# Side-chain substitutions in a minibinder against ribonuclease VapC

The binding site on ribonuclease VapC from an Omnitrophica bacterium posed a problem of mixed chemistry. Aromatic and aliphatic side chains lay among acidic and basic ones, so a binder had to cover nonpolar surface while accommodating charges of both signs. Every structure and binding outcome described here was computed rather than measured.

Target sequence: MSAIVIDASVAVKWFLPEIHAEAAGRVLKSRRKLLAPDLIWAEIGNTLWKKNLRREITLKESHEILQDFLRFPLHICSSKALLNTAWSLAIQHNISVYDSLYLALAIGSDCCLITADRKFYESLRGKAIGKKVVWVEDAK

Starting binder sequence: GEEDDELWEIYEALFDAYFKLQRRYARRPRSDRRFRLLRRLRQLFMEFREADEDGSGDSEEKRRILEEMYEAIKELEKELDEE

Backbone model:
């Protein structure tokens, strides 16, 4: 019934033993629908690619994790459908269009965005729109 | 309904057990067997959530998934205890 938006910083932690992985996992404990813009797939792919280059995971592991992500029941919204709102948010708040797509989805779906990206989270603190963004360790 | 809510509570309990194990795992050398068990658990999480969201998944399917989660968790605990 209810929904939340997650970004790649949260989703990656479901499959890798990183800092805040337990908090990110609690998102999967929630019965809420998990929303994301379609950009999330490219971001996950890039993260796995970099981790393999750094020898943090093997090629076999990276491919298997990627396949698991592709089957994950995320509710995906087209970036094209979000772009007008995302562009306005990016201009208004001086954030990247990429980050603004997640925020636009949260606004359009009347729900929160959960992030494990500290820099993004902190850049919105004190702004009214920042109330839509929840730090992963504070998510219930 | 009411049964679906009870199954979700079991899911939450199994999820908590998984996360306790994941913390122990983070300090250990990798093992193909542990990687496969963790991957299987994550696949089961996805299957359960999909069955619950679909509304068309029956309670028997959800119970089967939870049983598989429980068995995988037991197997992972056994693997970690042997070290």
């Amino acid at each position: 019934m209810s929904a939340i938006v997650i970004d790649a910083s949260v989703a990656v932690k479901w499959f890798l033993p990183e800092i805040h992985a337990e908090a990110a996992g609690r998102v999967l404990k929630s019965r809420r629908k998990l929303l994301a813009p379609d950009l999330i797939w490219a971001e996950i792919g890039n993260t796995l690619w970099k981790k393999n280059l750094r020898r943090e995971i093997t090629l076999k592991e990276s491919h298997e994790i990627l396949q698991d992500f592709l089957r994950f029941p995320l509710h995906i919204c087209s970036s094209k459908a979000l772009l007008n709102t995302a562009w306005s948010l990016a201009i208004q708040h001086n954030i990247s269009v990429y980050d603004s797509l997640y925020l636009a989805l949260a606004i359009g779906s009347d729900c929160c965005l959960i992030t494990a990206d500290r820099k993004f989270y902190e850049s919105l603190r004190g702004k009214a729109i920042g109330k839509k963004v929840v730090w992963v360790e504070d998510a219930k | 309904g009411e049964e679906d809510d009870e199954l979700w509570e079991i899911y939450e309990a199994l999820f908590d057990a998984y996360f306790k194990l994941q913390r122990r795992y983070a300090r250990r050398p990798r093992s193909d067997r542990r990687f496969r068990l963790l991957r299987r658990l994550r696949q089961l999480f996805m299957e359960f959530r999909e069955a619950d969201e679909d509304g068309s998944g029956d309670s028997e399917e959800k119970r089967r998934i939870l049983e598989e989660m429980y068995e995988a968790i037991k197997e992972l605990e056994k693997e970690l205890d042997e070290e």

The 83-residue minibinder met the target mainly through two helices. Helix 1 ran from target R31 past K29 and L28 to E22, while helix 2 faced target E64, D68, F72 and H75 and also reached R31. All substitutions were made in the binder. Each mutant was built on and compared with the reference, the best design up to that point, which was initially the starting sequence.

## 1. F19V

When F19V was applied to the binder, predicted binding stayed about flat. In helix 1, the phenylalanine had rested against target A21, E22 and G25, whereas the shorter valine reached only E22. The extra coverage provided by the ring apparently added little, and the reference was unchanged.

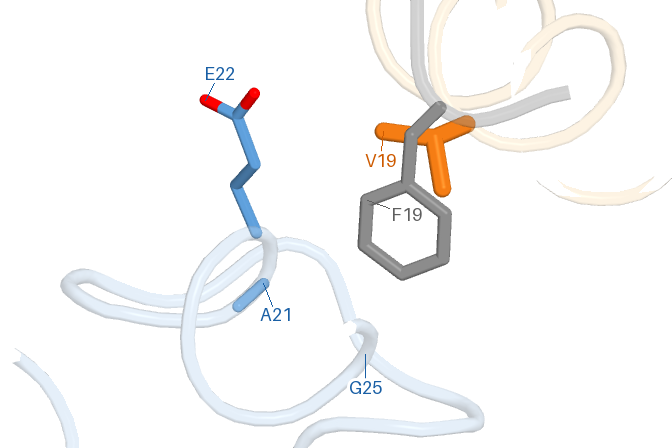
F19V near target A21, E22 and G25, with the old side chain in gray, the new one in orange and target residues in blue. Here and below, any dashes link polar atoms that lie close in one sampled model; the text goes by what most predictions agree on, which may be fewer bonds.

## 2. Q22K+F35R

In the Q22K+F35R mutant, the modelled association with the target was stronger than in the reference. Binder F35, in helix 2, had lain against target E61 and E64, an uncharged ring beside carboxylates. Arginine formed a salt bridge with E64, although it also approached the like-charged target K60. Position 22 in helix 1 remained peripheral, exchanging a glancing contact with target L16 and P17 for one with W14.

Better charge pairing at position 35 was a plausible explanation, but neither substitution was tested alone. Both were carried forward in the new reference.

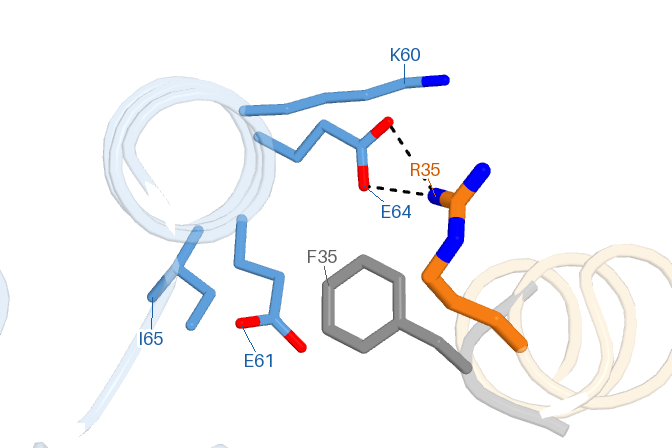
F35R with target K60, E61, E64 and I65.

## 3. E12K+R39F

Carrying E12K+R39F, the binder was predicted to attach less firmly. Binder E12, in helix 1, had leaned against target K29, which the new lysine only grazed. In helix 2, R39 had contacted target E64 and formed a salt bridge with D68. Phenylalanine lay against target D68 and R71 but could not pair with a charge, and the hydrogen bond from binder Q43 to D68 also disappeared.

Depriving the acidic patch of its polar partners may have caused the decline, though a contribution from E12K could not be excluded. Neither substitution was kept.

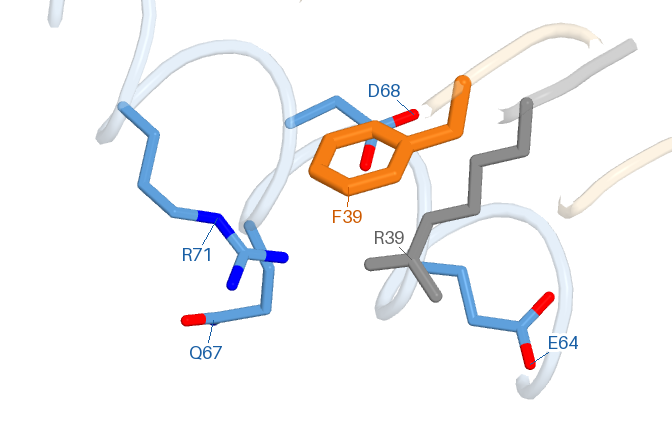
R39F with target E64, Q67, D68 and R71.

## 4. R42F+M46A

Mutant R42F+M46A, assessed against the target, gave a gain in computed affinity. Both positions lay in helix 2. Binder R42 had touched target F15, whereas phenylalanine nestled among target W14, F15 and F72. Alanine at position 46 preserved the methionine's contacts with target F72 and P73. Elsewhere, binder K22 gained a hydrogen bond to the backbone of target W14, and binder R49 reached target F72.

An aromatic cluster probably accommodated a nonpolar ring better than a charged group, and the smaller alanine may have left it room. The pair was adopted together, with the individual contributions unresolved.

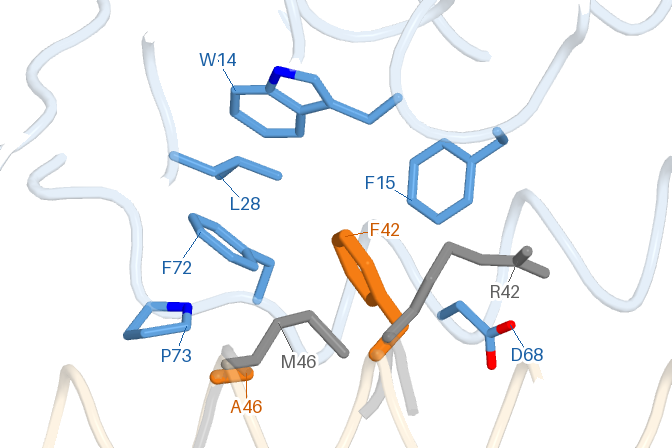
R42F+M46A with target W14, F15, L28, D68, F72 and P73.

## 5. E12Q

After E12Q, the binder showed approximate parity with the reference in predicted affinity. The glutamate had only brushed target K29, while glutamine, whose amide can donate hydrogen bonds, bonded to the K29 backbone. A solvent-exposed bond of this kind may do little more than replace one to water. The reference was retained.

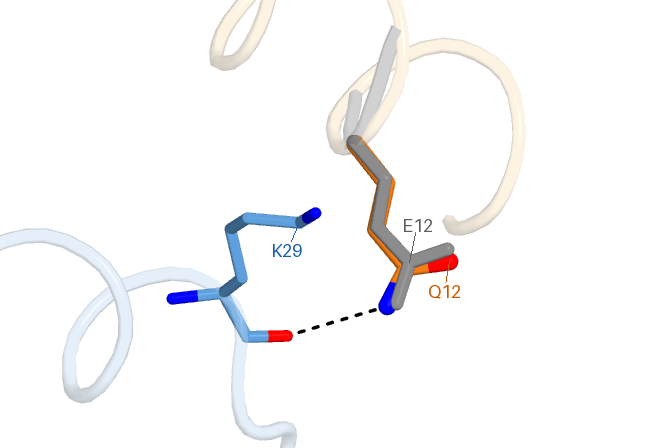
E12Q beside target K29.

## 6. E12R

With E12R applied, computed binding remained essentially level. Arginine replaced the glutamate's marginal contact with a positive charge close to target K29, yet no clear penalty followed, perhaps because both flexible side chains could reach solvent. This tolerance suggested that R39F had been the costlier substitution in mutant 3, although the cation and the reference differed there. E12R was not adopted.

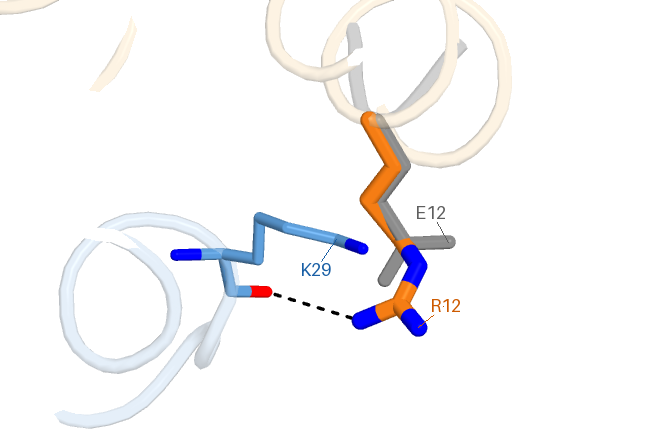
E12R beside target K29.

## 7. F19Y+F42Q

In the F19Y+F42Q mutant, the predicted interaction was weaker than in the reference. Tyrosine at position 19 touched target E22 and G25, where phenylalanine had touched A21 and E22. Glutamine at position 42 hydrogen-bonded to the backbone of target W14 and still met target F15, but gave up the ring's packing against W14 and F72. The links from binder K22 to target W14 and from binder R49 to target F72 were also lost.

Since position 19 had tolerated valine, a polar amide in the aromatic cluster was the likelier cause, though tyrosine was not tested separately. Both substitutions were discarded.

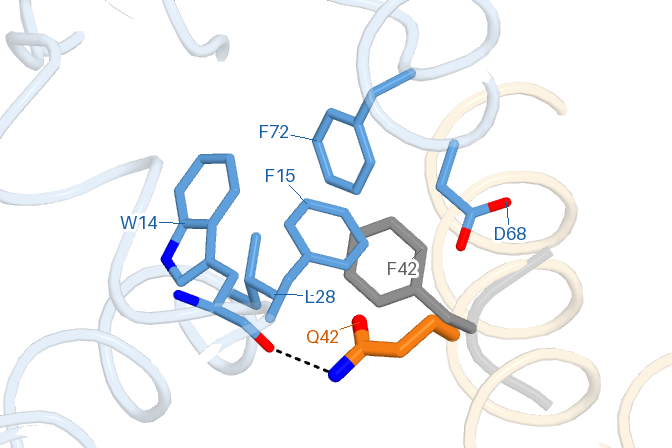
F42Q with target W14, F15, L28, D68 and F72.

## 8. W8I+D52Y

Bearing W8I+D52Y, the binder was expected to hold the target less tightly. In helix 1, W8 had donated a hydrogen bond to the backbone of target K29 and covered S30 and R31. Isoleucine retained only the R31 contact. In helix 2, D52 had formed a salt bridge with target R31, whereas tyrosine simply lay against target M1 and R31.

Binder D5 also lost its bridge to R31, although binder E12 acquired one. Reduced coverage of this target loop and disturbed charge pairing could each have contributed. The reference stayed in place.

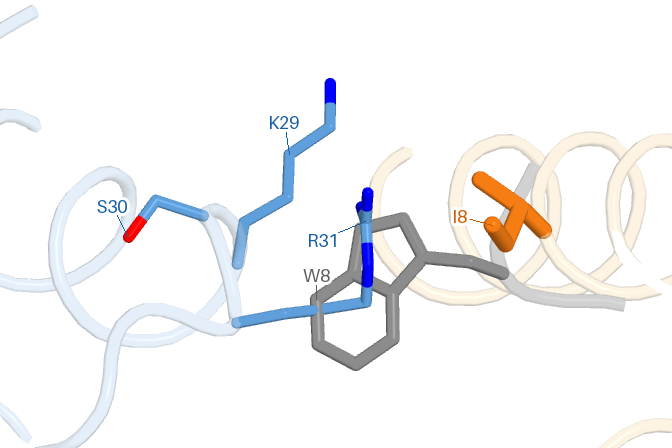
W8I with target K29, S30 and R31.

## 9. R30K+R39Q

Evaluated against the target, R30K+R39Q gave a loss in predicted affinity. In the loop after helix 1, lysine at position 30 preserved the arginine's salt bridge with target E61. Glutamine at position 39, however, offered only a hydrogen bond to target D68, where arginine had paired with both E64 and D68.

As with R39F, removing this positive charge accompanied a decline. That pointed to a preference for a cation at position 39, although both tests included a second substitution. The mutant was set aside.

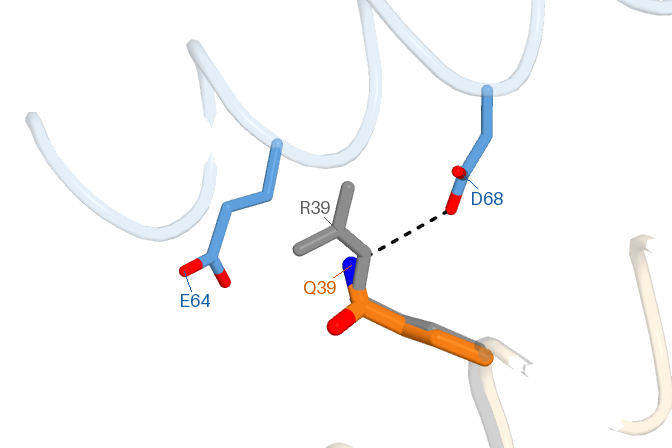
R39Q with target E64 and D68.

## 10. F15V

After F15V, the binder showed a gain in modelled affinity over the reference. Binder F15, in helix 1, had contacted target G25, L28 and K29, and valine kept the L28 and K29 contacts. Further along the helix, binder Y18 gained a hydrogen bond to the backbone of target W14, while binder F19 left target E22 and reached W14 and L28.

The bulky ring may have held helix 1 away from the target, so that a compact hydrophobic residue let its neighbours settle closer. The gain belonged to this single substitution, which entered the reference.

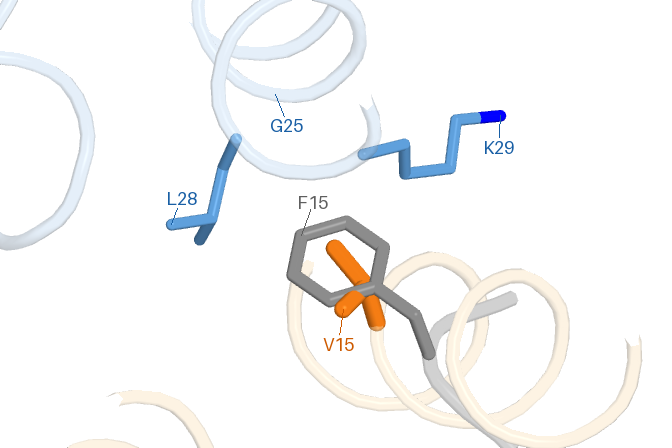
Binder F15V with target G25, L28 and K29.

## 11. R36Q

When R36Q was introduced, predicted binding held roughly steady. This arginine in helix 2 had made no consistent contact with the target, and glutamine formed a hydrogen bond to target E64. Binder R39 meanwhile lost its packing against target D68 and came near the like-charged R71. These small changes may have offset one another, and R36 was retained.

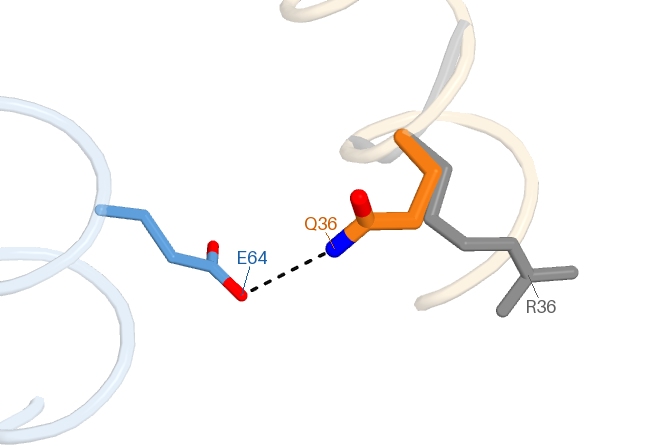
R36Q beside target E64.

## 12. E12Q+D32E

In the E12Q+D32E mutant, the computed interaction was about as strong as in the reference. Glutamine kept the glutamate's contact with target K29 and added a hydrogen bond to its backbone. In helix 2, D32 had lacked a stable partner, whereas the longer glutamate formed a salt bridge with target K60. Binder R35 also paired with target E61. Ion pairs at the rim often yield little once desolvation is paid for, which may explain the result. Neither substitution was carried forward.

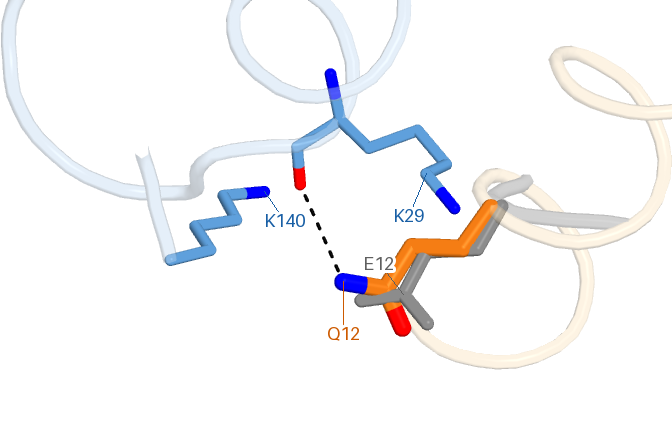
E12Q with target K29 and K140.

## 13. E12Q

Carrying E12Q alone, now in the reference containing V15, the binder was predicted to attach with similar firmness. Glutamine again lay against target K29, as glutamate had, and bonded to its backbone, while binder F42 lost contact with target L28. The outcome agreed with mutant 5 in suggesting that position 12 was permissive, and E12 remained.

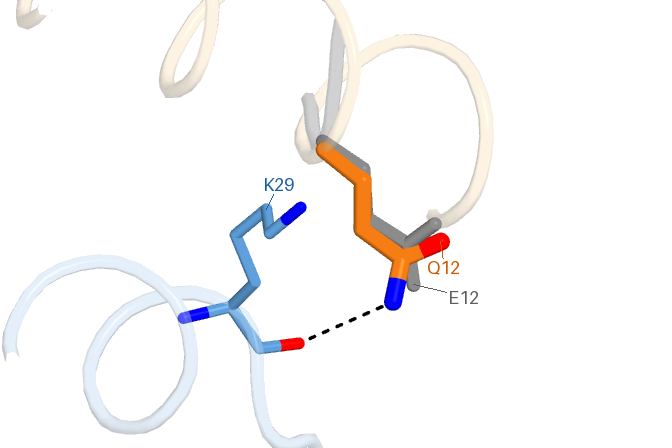
E12Q beside target K29.

## 14. W8F+E12Q

Mutant W8F+E12Q gave no clear change in computed affinity for the target. Phenylalanine could not make the tryptophan's hydrogen bond to the backbone of target K29, but it covered K29, S30 and R31. Glutamine at position 12 added its own bond to the K29 backbone. Aromatic coverage of the loop may therefore have sufficed at position 8, unless the glutamine was compensating for the missing bond. The reference was unchanged.

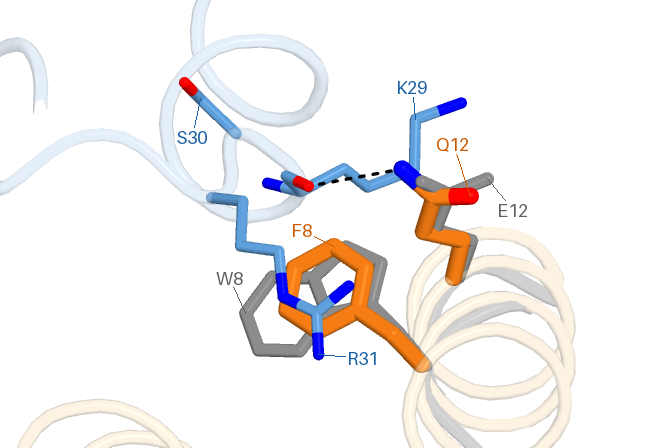
W8F+E12Q with target K29, S30 and R31.

## 15. F19V+D52Y

After F19V+D52Y, predicted affinity was on a par with the reference. Valine touched only target E22, giving up the ring's contacts with W14, A21, G25 and L28. Tyrosine replaced the aspartate's salt bridge to target R31 with a hydrogen bond, and binder K22 gained a bond to the backbone of target K13.

The contacts did not readily explain why so much packing could be spared. Tolerance of D52Y here made W8I the more likely liability in mutant 8, though the backgrounds differed. Neither F19V nor D52Y was adopted.

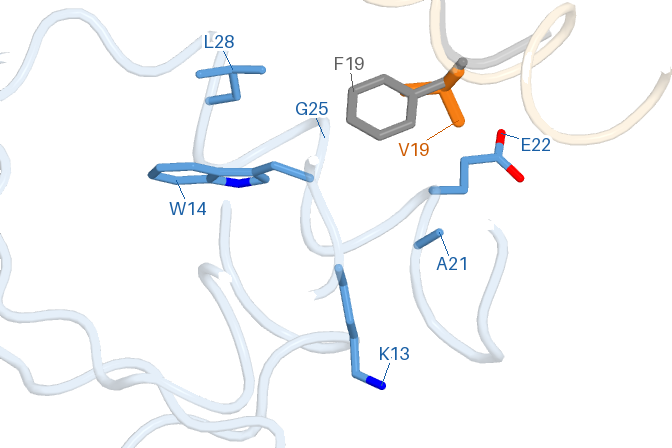
F19V with target K13, W14, A21, E22, G25 and L28.

## 16. D16V+E53F

When D16V+E53F was applied, predicted binding went down. In helix 1, valine still touched target K29 but lacked the aspartate's salt bridge. In helix 2, E53 had rested against and hydrogen-bonded to target H75, whereas phenylalanine lay against target M1, R31 and R32. Both substitutions removed a carboxylate from a largely basic part of the site, and nonpolar contact probably failed to compensate. Their effects could not be separated, and both were dropped.

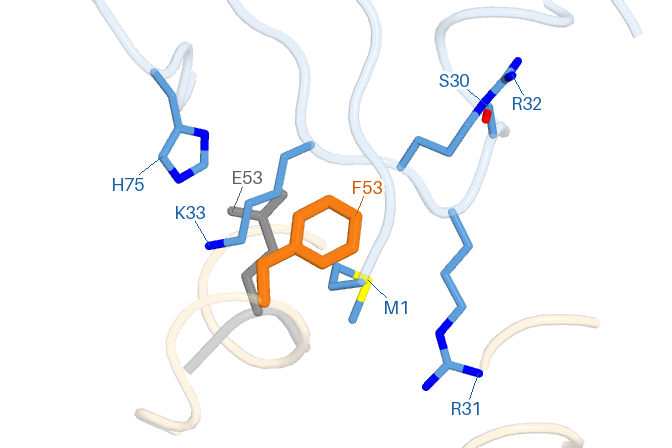
E53F with target M1, S30, R31, R32, K33 and H75.

## 17. R23K

In the R23K mutant, the modelled association was about as strong as in the reference. Binder R23, in helix 1, had formed a salt bridge with target E22, which lysine scarcely reached. The bridge appeared to contribute little, at least while the positive charge was preserved, and R23 was kept.

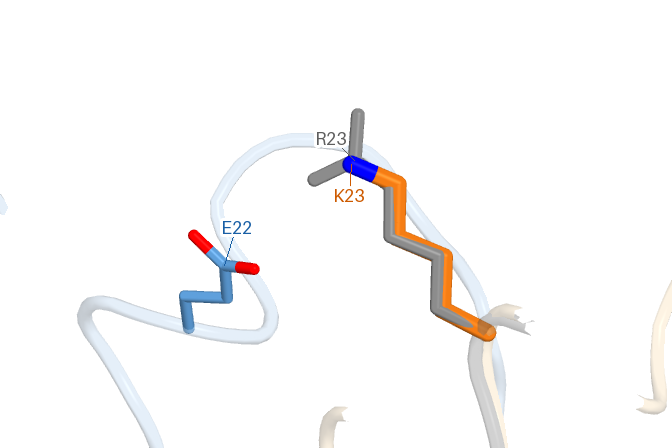
R23K beside target E22.

## Final design and preferences of the site

The best design overall was mutant 10, which combined F15V, Q22K, F35R, R42F and M46A. Its predicted binding was far better than that of the starting design, and its interface was modelled with confidence.

Final binder sequence: GEEDDELWEIYEALVDAYFKLKRRYARRPRSDRRRRLLRRLFQLFAEFREADEDGSGDSEEKRRILEEMYEAIKELEKELDEE

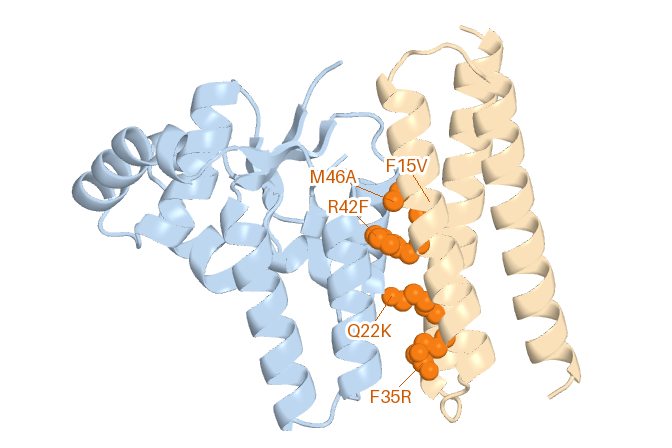
The final complex, with the target in pale blue, the binder in pale orange and the side chains that differ from the start as orange spheres.

The predictions favored a nonpolar centre with well-fitted side chains. At binder position 15, compact valine suited target L28 and K29 better than phenylalanine. An aromatic residue at position 42, introduced together with alanine at 46, suited the cluster of target W14, F15 and F72. Position 8 appeared to need an aromatic ring over the target loop at S30 and R31. Binder Y11 and R49 hydrogen-bonded to the target backbone around L28, but were never varied.

On either flank, the predictions favored complementary charge: arginine at binder positions 35 and 39 facing target E64 and D68, and carboxylates at 16 and 53 facing target K29 and H75. These preferences were all inferred from double mutants. Positions 12, 19, 23, 32, 36 and 52 tolerated change in at least one mutant, and additional polar contacts at the rim brought no clear predicted benefit. The changes that the predictions argued against were a bulky ring at 15, a polar residue at 42, an aliphatic one at 8, loss of the cation at 39, and joint replacement of the acids at 16 and 53 with hydrophobic side chains.